# Side-chain replacements in a minibinder against a Lactococcus DUF771 protein

The target is a DUF771 domain-containing protein from Lactococcus.

Target sequence: MEQQMLTAQVTLVIPEDKVLIDKVEYQELKKSHLVTIDSMQEFCSYAGWSPDTMTKILLKPSIRNSIDIERNEEGWAYYGLGQGNHWWFLAEQAMDFIKNDLKKYIGK

Starting binder sequence: SKDRWFMIVNLTFMYKGKEVTAMVDKTPETVAIEITNKNDNDLYSDVSPASEFAEYDLTDPEQGVKLAKKLLDEVEENKEGLDDALN

Structure prediction before any mutation:
Amino acid sequence: MEQQMLTAQVTLVIPEDKVLIDKVEYQELKKSHLVTIDSMQEFCSYAGWSPDTMTKILLKPSIRNSIDIERNEEGWAYYGLGQGNHWWFLAEQAMDFIKNDLKKYIGK
Amino acid sequence: SKDRWFMIVNLTFMYKGKEVTAMVDKTPETVAIEITNKNDNDLYSDVSPASEFAEYDLTDPEQGVKLAKKLLDEVEENKEGLDDALN
């Protein structure tokens, strides 16, 4: 007898704080190219991928939950979605992602 | 000053006799949906404006499954070879 299976987990997060990194810390990181990558365009220049393709990859829930600095203490990507926001990345982890993980998403 | 809430819905269900998992990431602006088989092969992945799926109550797991199955049916109709993707 075949039984219909459904397992579901629903998580709703309503953050009280706006951003995990305050504006002053962000401005200090932005002044150093050794620490941050300051745009999706720059990030894509290192990967050799288009911004549209890269954005689709980074918006995958499995990836975003792991790397979004506003969602994960170990995150390294600030998602520049919405008005007044721009993408930026902690450079070491971002370059590691390009080198070690990005190939998994070719054609995806 | 902006709403930064998000909702993650993780659904495991049977589609054409195969176990699949759909992960849904809903924010006020977008719905991102990633559907994979048990080998983590992508069967569907896209991001849409939240208005695209306003007819679905994604807090209801059965409606989430209904949406996921509709998306998988659409992949099959477009001849992307869902059988190939279910590997």

All structures and binding effects described here are computed predictions, not measurements.

## Mutant 1

Changing the binder's F to D at position 6, T to V at 12 and K to I at 69 is predicted to diminish binding sharply. No reliable complex emerges. In the parent, here the starting design, F6 on the first strand rests against target R71, while the other two sites contribute little contact. Losing the ring is the likeliest cause.

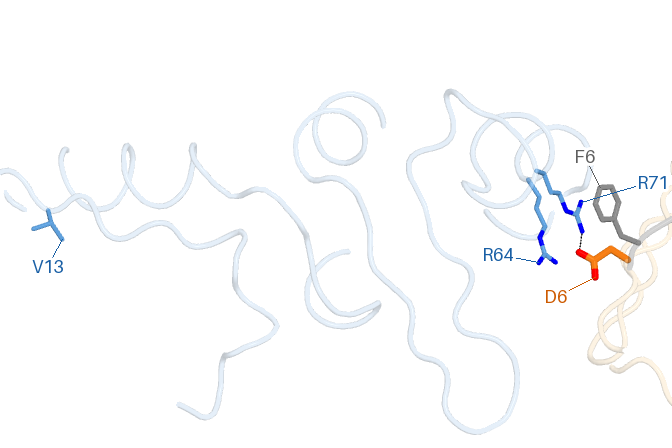
F to D at position 6, with the old side chain gray, the new one orange, and target V13, R64 and R71 blue. Only one of the repeated predictions is pictured each time, with dashes for its possible hydrogen bonds; a bond that most other predictions lack is treated as absent in the text.

## Mutant 2

With S to T at position 1, R to M at 4, V to W at 9 and F to Y at 13, predicted affinity is lower. The binder shifts, and none of the new residues holds a contact. Uncharged methionine cannot keep R4's salt bridge to target E70, which may explain the decline.

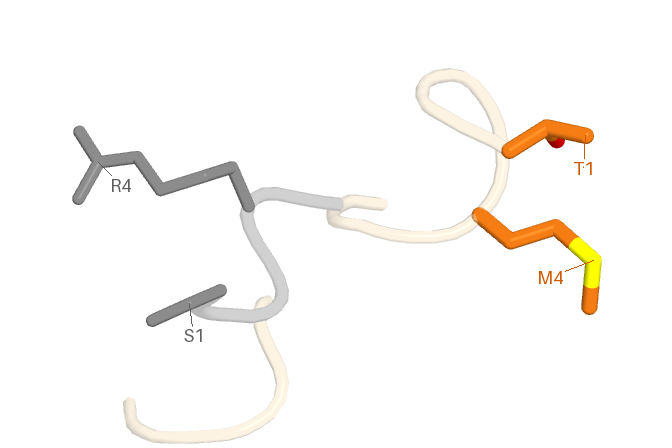
R to M at position 4 and S to T at 1, with the parent overlaid on the new pose and no target residue close enough to draw.

## Mutant 3

The combination of F to Y at position 6, T to S at 59 and L to F at 82 is expected to help, and becomes the parent. Y6 still lies against target R71 and adds side-chain contact and a backbone hydrogen bond with target V13, suggesting better strand pairing. Binder R4 also reaches target P15. S59 only grazes the target and F82 makes no lasting contact.

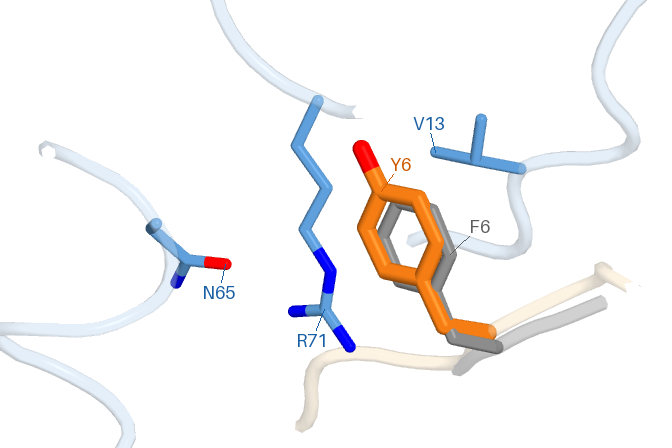
F to Y at position 6, beside target V13, N65 and R71.

## Mutant 4

The replacements W to L at position 5 and Y to D at 6 are strongly disfavored by the calculation. The parent's W5 leans on target I14, and its Y6 on target V13 and R71. Without these rings the binder finds no dependable placement, plausibly because smaller side chains cover too little surface.

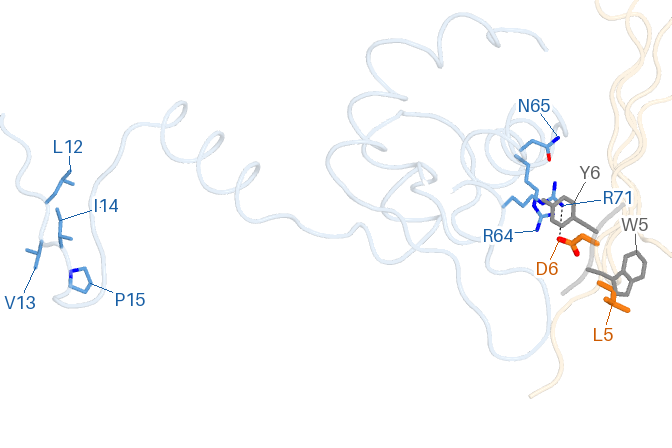
W to L at position 5 and Y to D at 6, near target V13, I14 and R71.

## Mutant 5

After Y to E at position 6, V to I at 9, A to K at 32 and E to R at 34, the modelled interaction gets much weaker. No convincing complex forms. Besides removing the Y6 ring, the mutant puts long cationic side chains where A32 and E34 met target P61, and E34 hydrogen-bonded to target S62. Crowding, or repulsion from target K60, could contribute.

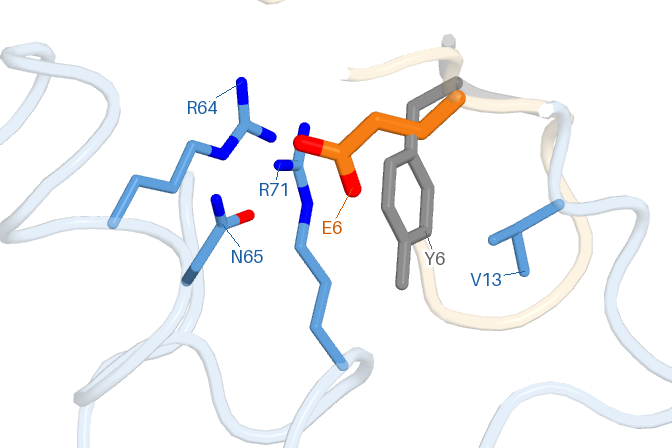
Y to E at position 6, overlaid on the parent's pose, with target V13 and R71.

## Mutant 6

Changing E to A at position 29 and D to E at 42 is predicted to boost binding, and both replacements are carried forward. Loop residue 42 keeps its salt bridge to target K60 and now also touches target K108, perhaps thanks to glutamate's longer reach. Position 29 has no persistent contact either way.

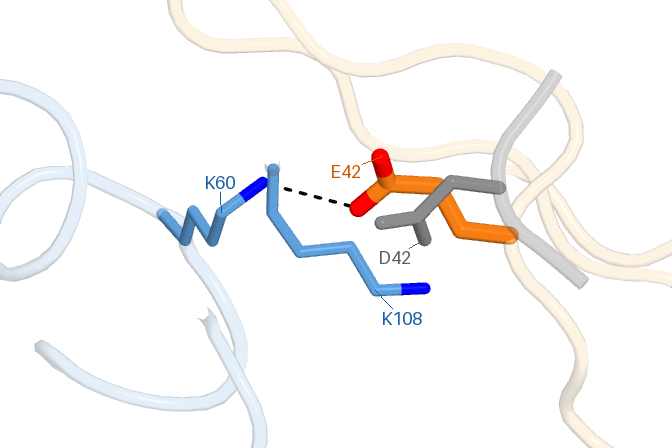
D to E at position 42, with target K60 and K108.

## Mutant 7

Predicted affinity is far lower with R to F at position 4, M to S at 23, E to V at 34 and E to F at 62. The binder cannot be placed reliably. Phenylalanine cannot form R4's salt bridge to target E70, valine lacks the carboxylate that bonded to target S62, and serine offers target P61 less surface than M23. Any of these losses could matter.

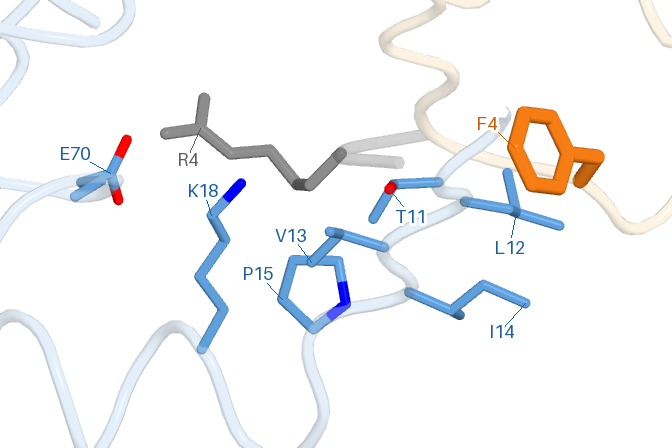
R to F at position 4, overlaid on the parent's pose, with target P15, K18 and E70.

## Mutant 8

Together, R to M at position 4 and A to S at 32 are expected to hurt. S32 preserves the contact with target P61, whereas M4 loses the salt bridge to target E70 and merely brushes target V13 to P15. This points to the missing arginine.

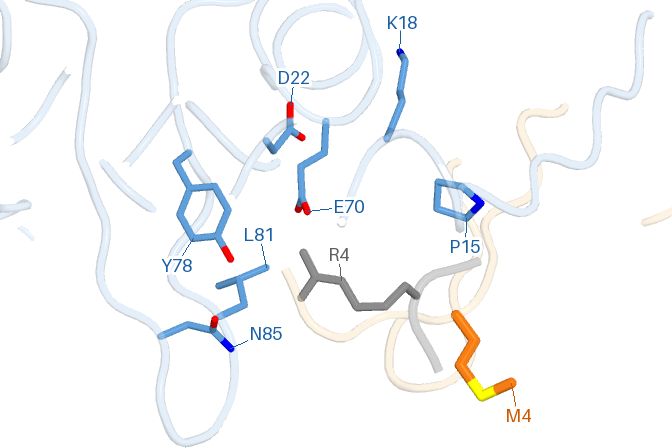
R to M at position 4, near target P15, K18 and E70.

## Mutant 9

With Y to F at position 6 and K to E at 66, the modelled interaction gets weaker. F6 retains tyrosine's contacts with target V13 and R71, including the backbone hydrogen bond, and helix position 66 stays off the interface. The contacts do not explain the result.

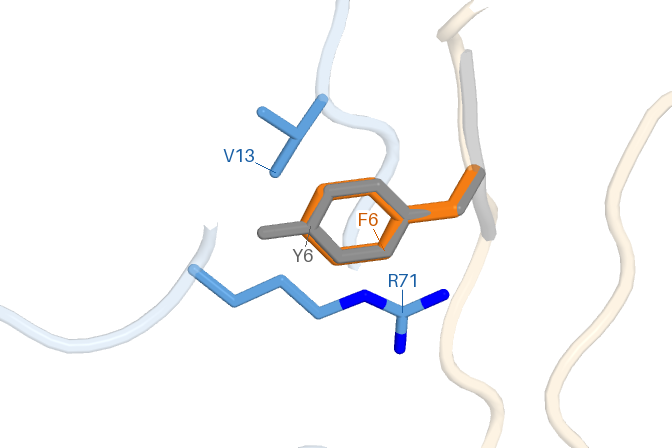
Y to F at position 6, beside target V13 and R71.

## Mutant 10

Changing E to Q at position 19, N to K at 39 and D to N at 60 leaves predicted affinity essentially unchanged, so the parent is retained. Q19 sits against target M5 as E19 did, suggesting that this contact needs no charge. The other two sites are loop positions without stable target contacts.

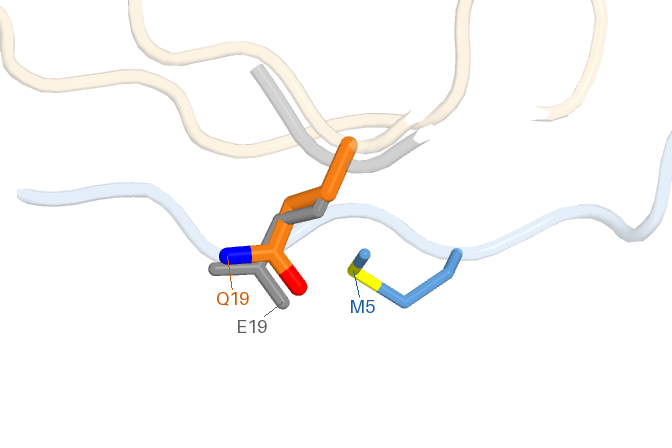
E to Q at position 19, beside target M5.

## Mutant 11

The pair R to K at position 4 and M to I at 7 is disfavored by the calculation. K4 keeps its contacts with target E70 and P15 but leaves target K18, while residue 7 moves from target V10 to L12. Either charge alone is insufficient at position 4, or branched isoleucine fits less well than methionine, or both.

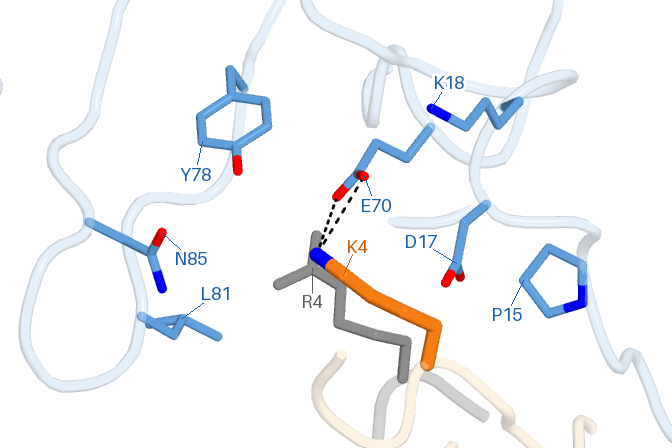
R to K at position 4, near target P15, K18 and E70.

## Mutant 12

Combining M to F at position 7 with S to T at 59 is predicted to diminish binding. Both sites lose touch with target V10, and the binder shifts. Its R4 gains contacts around target Y78, but its W5 and Y6 release target I14 and V13. A rigid ring at position 7 may disturb the strand pairing.

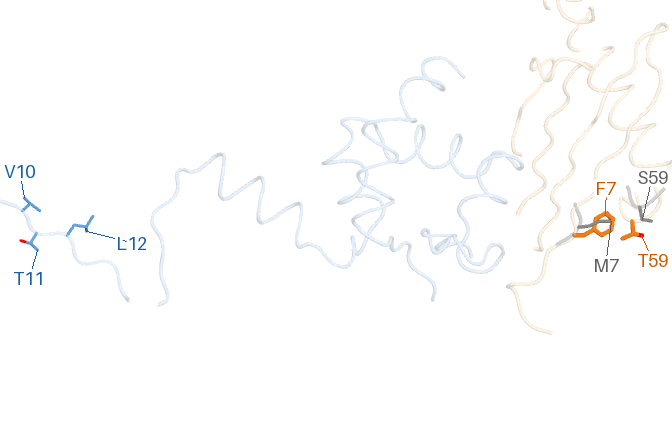
M to F at position 7 and S to T at 59, with target V10, T11 and L12.

## Mutant 13

With T to S at position 21, V to I at 24, V to A at 47 and D to P at 83, predicted affinity is higher, and this mutant becomes the parent. Of the four, only A47 holds a contact, meeting target L59 as valine did. Neighboring D46 regains the starting design's salt bridge to target K56, possibly because alanine allows a closer approach. Contacts from binder I8 to target N65 and binder M23 to target S62 are lost.

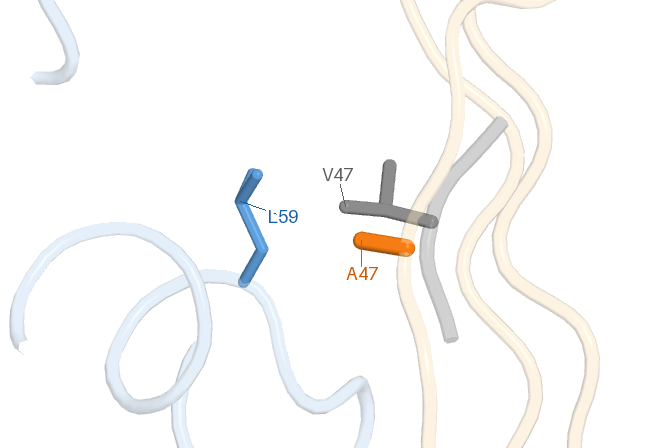
V to A at position 47, beside target L59.

## Mutant 14

The set W to Y at position 5, N to L at 10, E to N at 42 and D to E at 46 is expected to hurt greatly. The binder shifts, losing salt bridges to target K60 and K56, backbone hydrogen bonds to target Q9 and V13, and packing against target I14 and V10. The damage is too widespread to assign to one replacement.

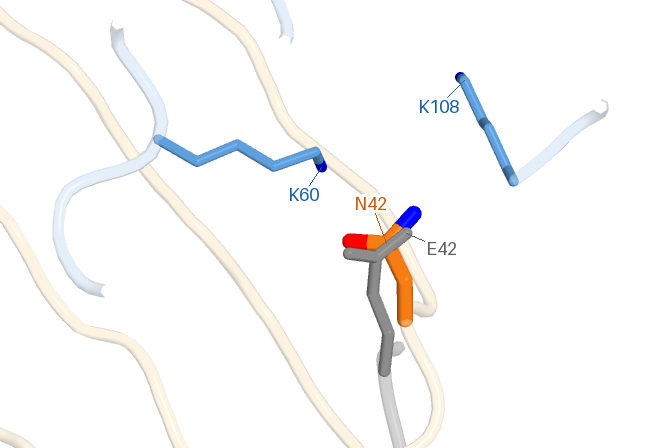
E to N at position 42, with target K60 and K108.

## Mutant 15

Changing T to Y at position 27, E to I at 34 and P to Y at 61 makes the modelled interaction far weaker, leaving no credible binding mode. Isoleucine cannot reproduce E34's hydrogen bonds to target S62. Tyrosine may also be too bulky where the binder's own P61 met target A8.

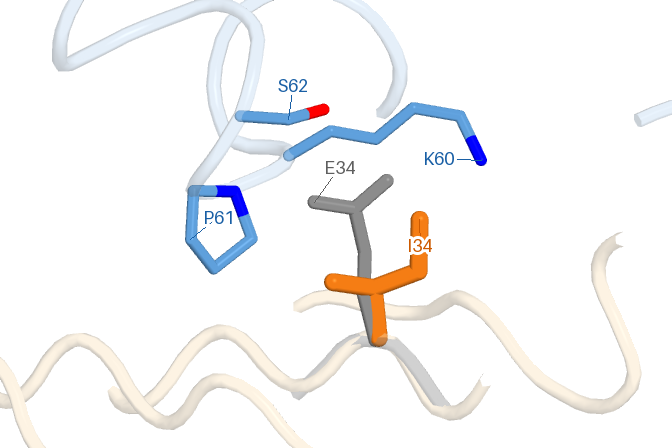
E to I at position 34, overlaid on the parent's pose, with target K60, P61 and S62.

## Mutant 16

The calculation strongly disfavors S to I at position 1, T to M at 12 and A to D at 47. Yet M12 keeps the backbone hydrogen bond to target T7, and D47 still meets target L59, so lost contacts offer little explanation. Placing a carboxylate against leucine may carry a desolvation cost.

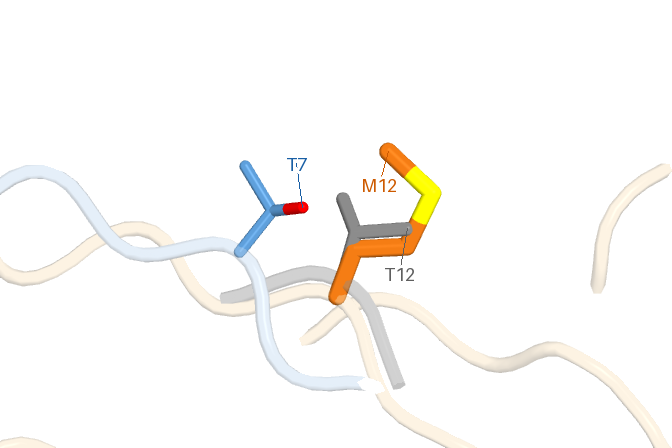
T to M at position 12, beside target T7.

## Mutant 17

With D to W at position 25 and T to I at 30, predicted affinity is much lower. No well-defined complex remains. D25 lay against target P61 and formed a salt bridge to target R71, whereas T30 only skimmed the surface. Exchanging a small anion for a large neutral ring is the more probable cause.

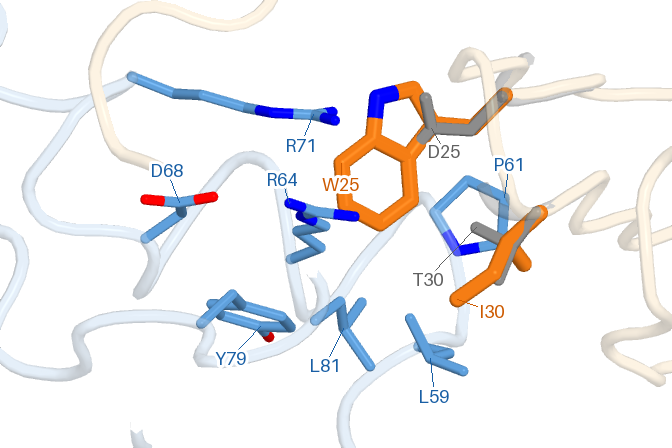
D to W at position 25 and T to I at 30, overlaid on the parent's pose, with target L59, P61, R64 and R71.

## Mutant 18

The replacements S to A at position 1 and E to L at 34 are predicted to diminish binding severely. The binder has no trustworthy placement. S1 hardly reached target P15, so the likely loss is E34's hydrogen bonding to the backbone and side chain of target S62. Every mutant lacking E34 fares similarly, though each carries other replacements.

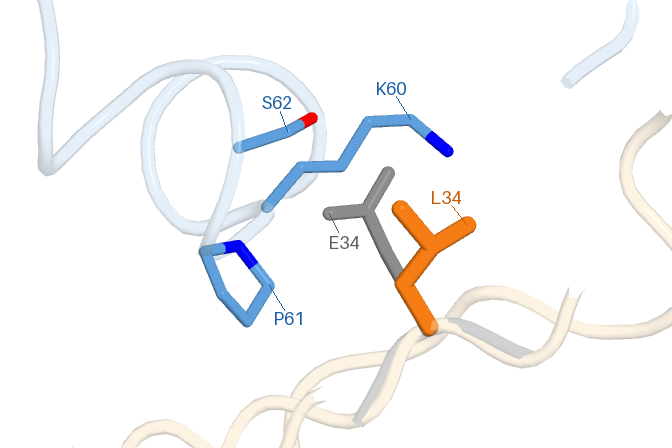
E to L at position 34, overlaid on the parent's pose, with target K60, P61 and S62.

## Final design and target preferences

Mutant 13, which inherits the replacements of mutants 3 and 6, is the best design, with predicted affinity far above the start.

Final sequence: SKDRWYMIVNLTFMYKGKEVSAMIDKTPATVAIEITNKNDNELYSDASPASEFAEYDLSDPEQGVKLAKKLLDEVEENKEGFPDALN

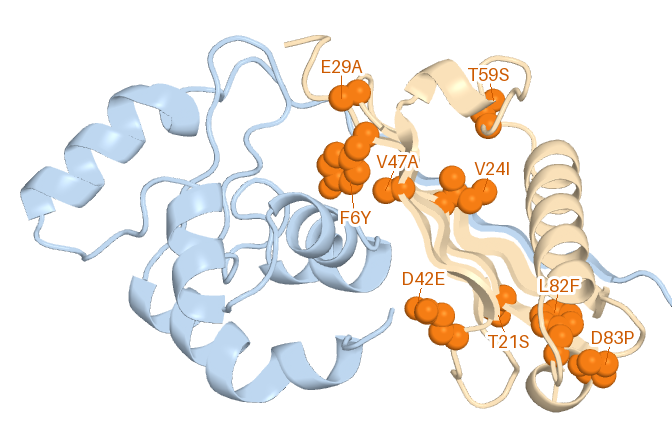
The final complex, with the target pale blue, the binder pale orange and side chains differing from the start as orange spheres.

The predictions favor a binder strand whose positions 6, 8, 10 and 12 pair through the backbone with target V13, T11, Q9 and T7. Side-chain preferences are inferred, since replacements always came in groups. Along and just before this strand, they point to arginine at 4 for target E70, aromatic rings at 5 and 6 for target I14, V13 and R71, and flexible methionine at 7 for target V10.

In a second patch, the favored binder surrounds target P61 with M23, D25, A32 and E34, and the two carboxylates engage target R71 and S62. Binder E42 and D46 complement target K60 and K56, while small, nonpolar A47 meets target L59.

The calculation disfavors designs with acidic residues at 6 or 47, nonpolar or cationic residues at 34, bulky rings at 7 or 25, or any tested substitute for R4.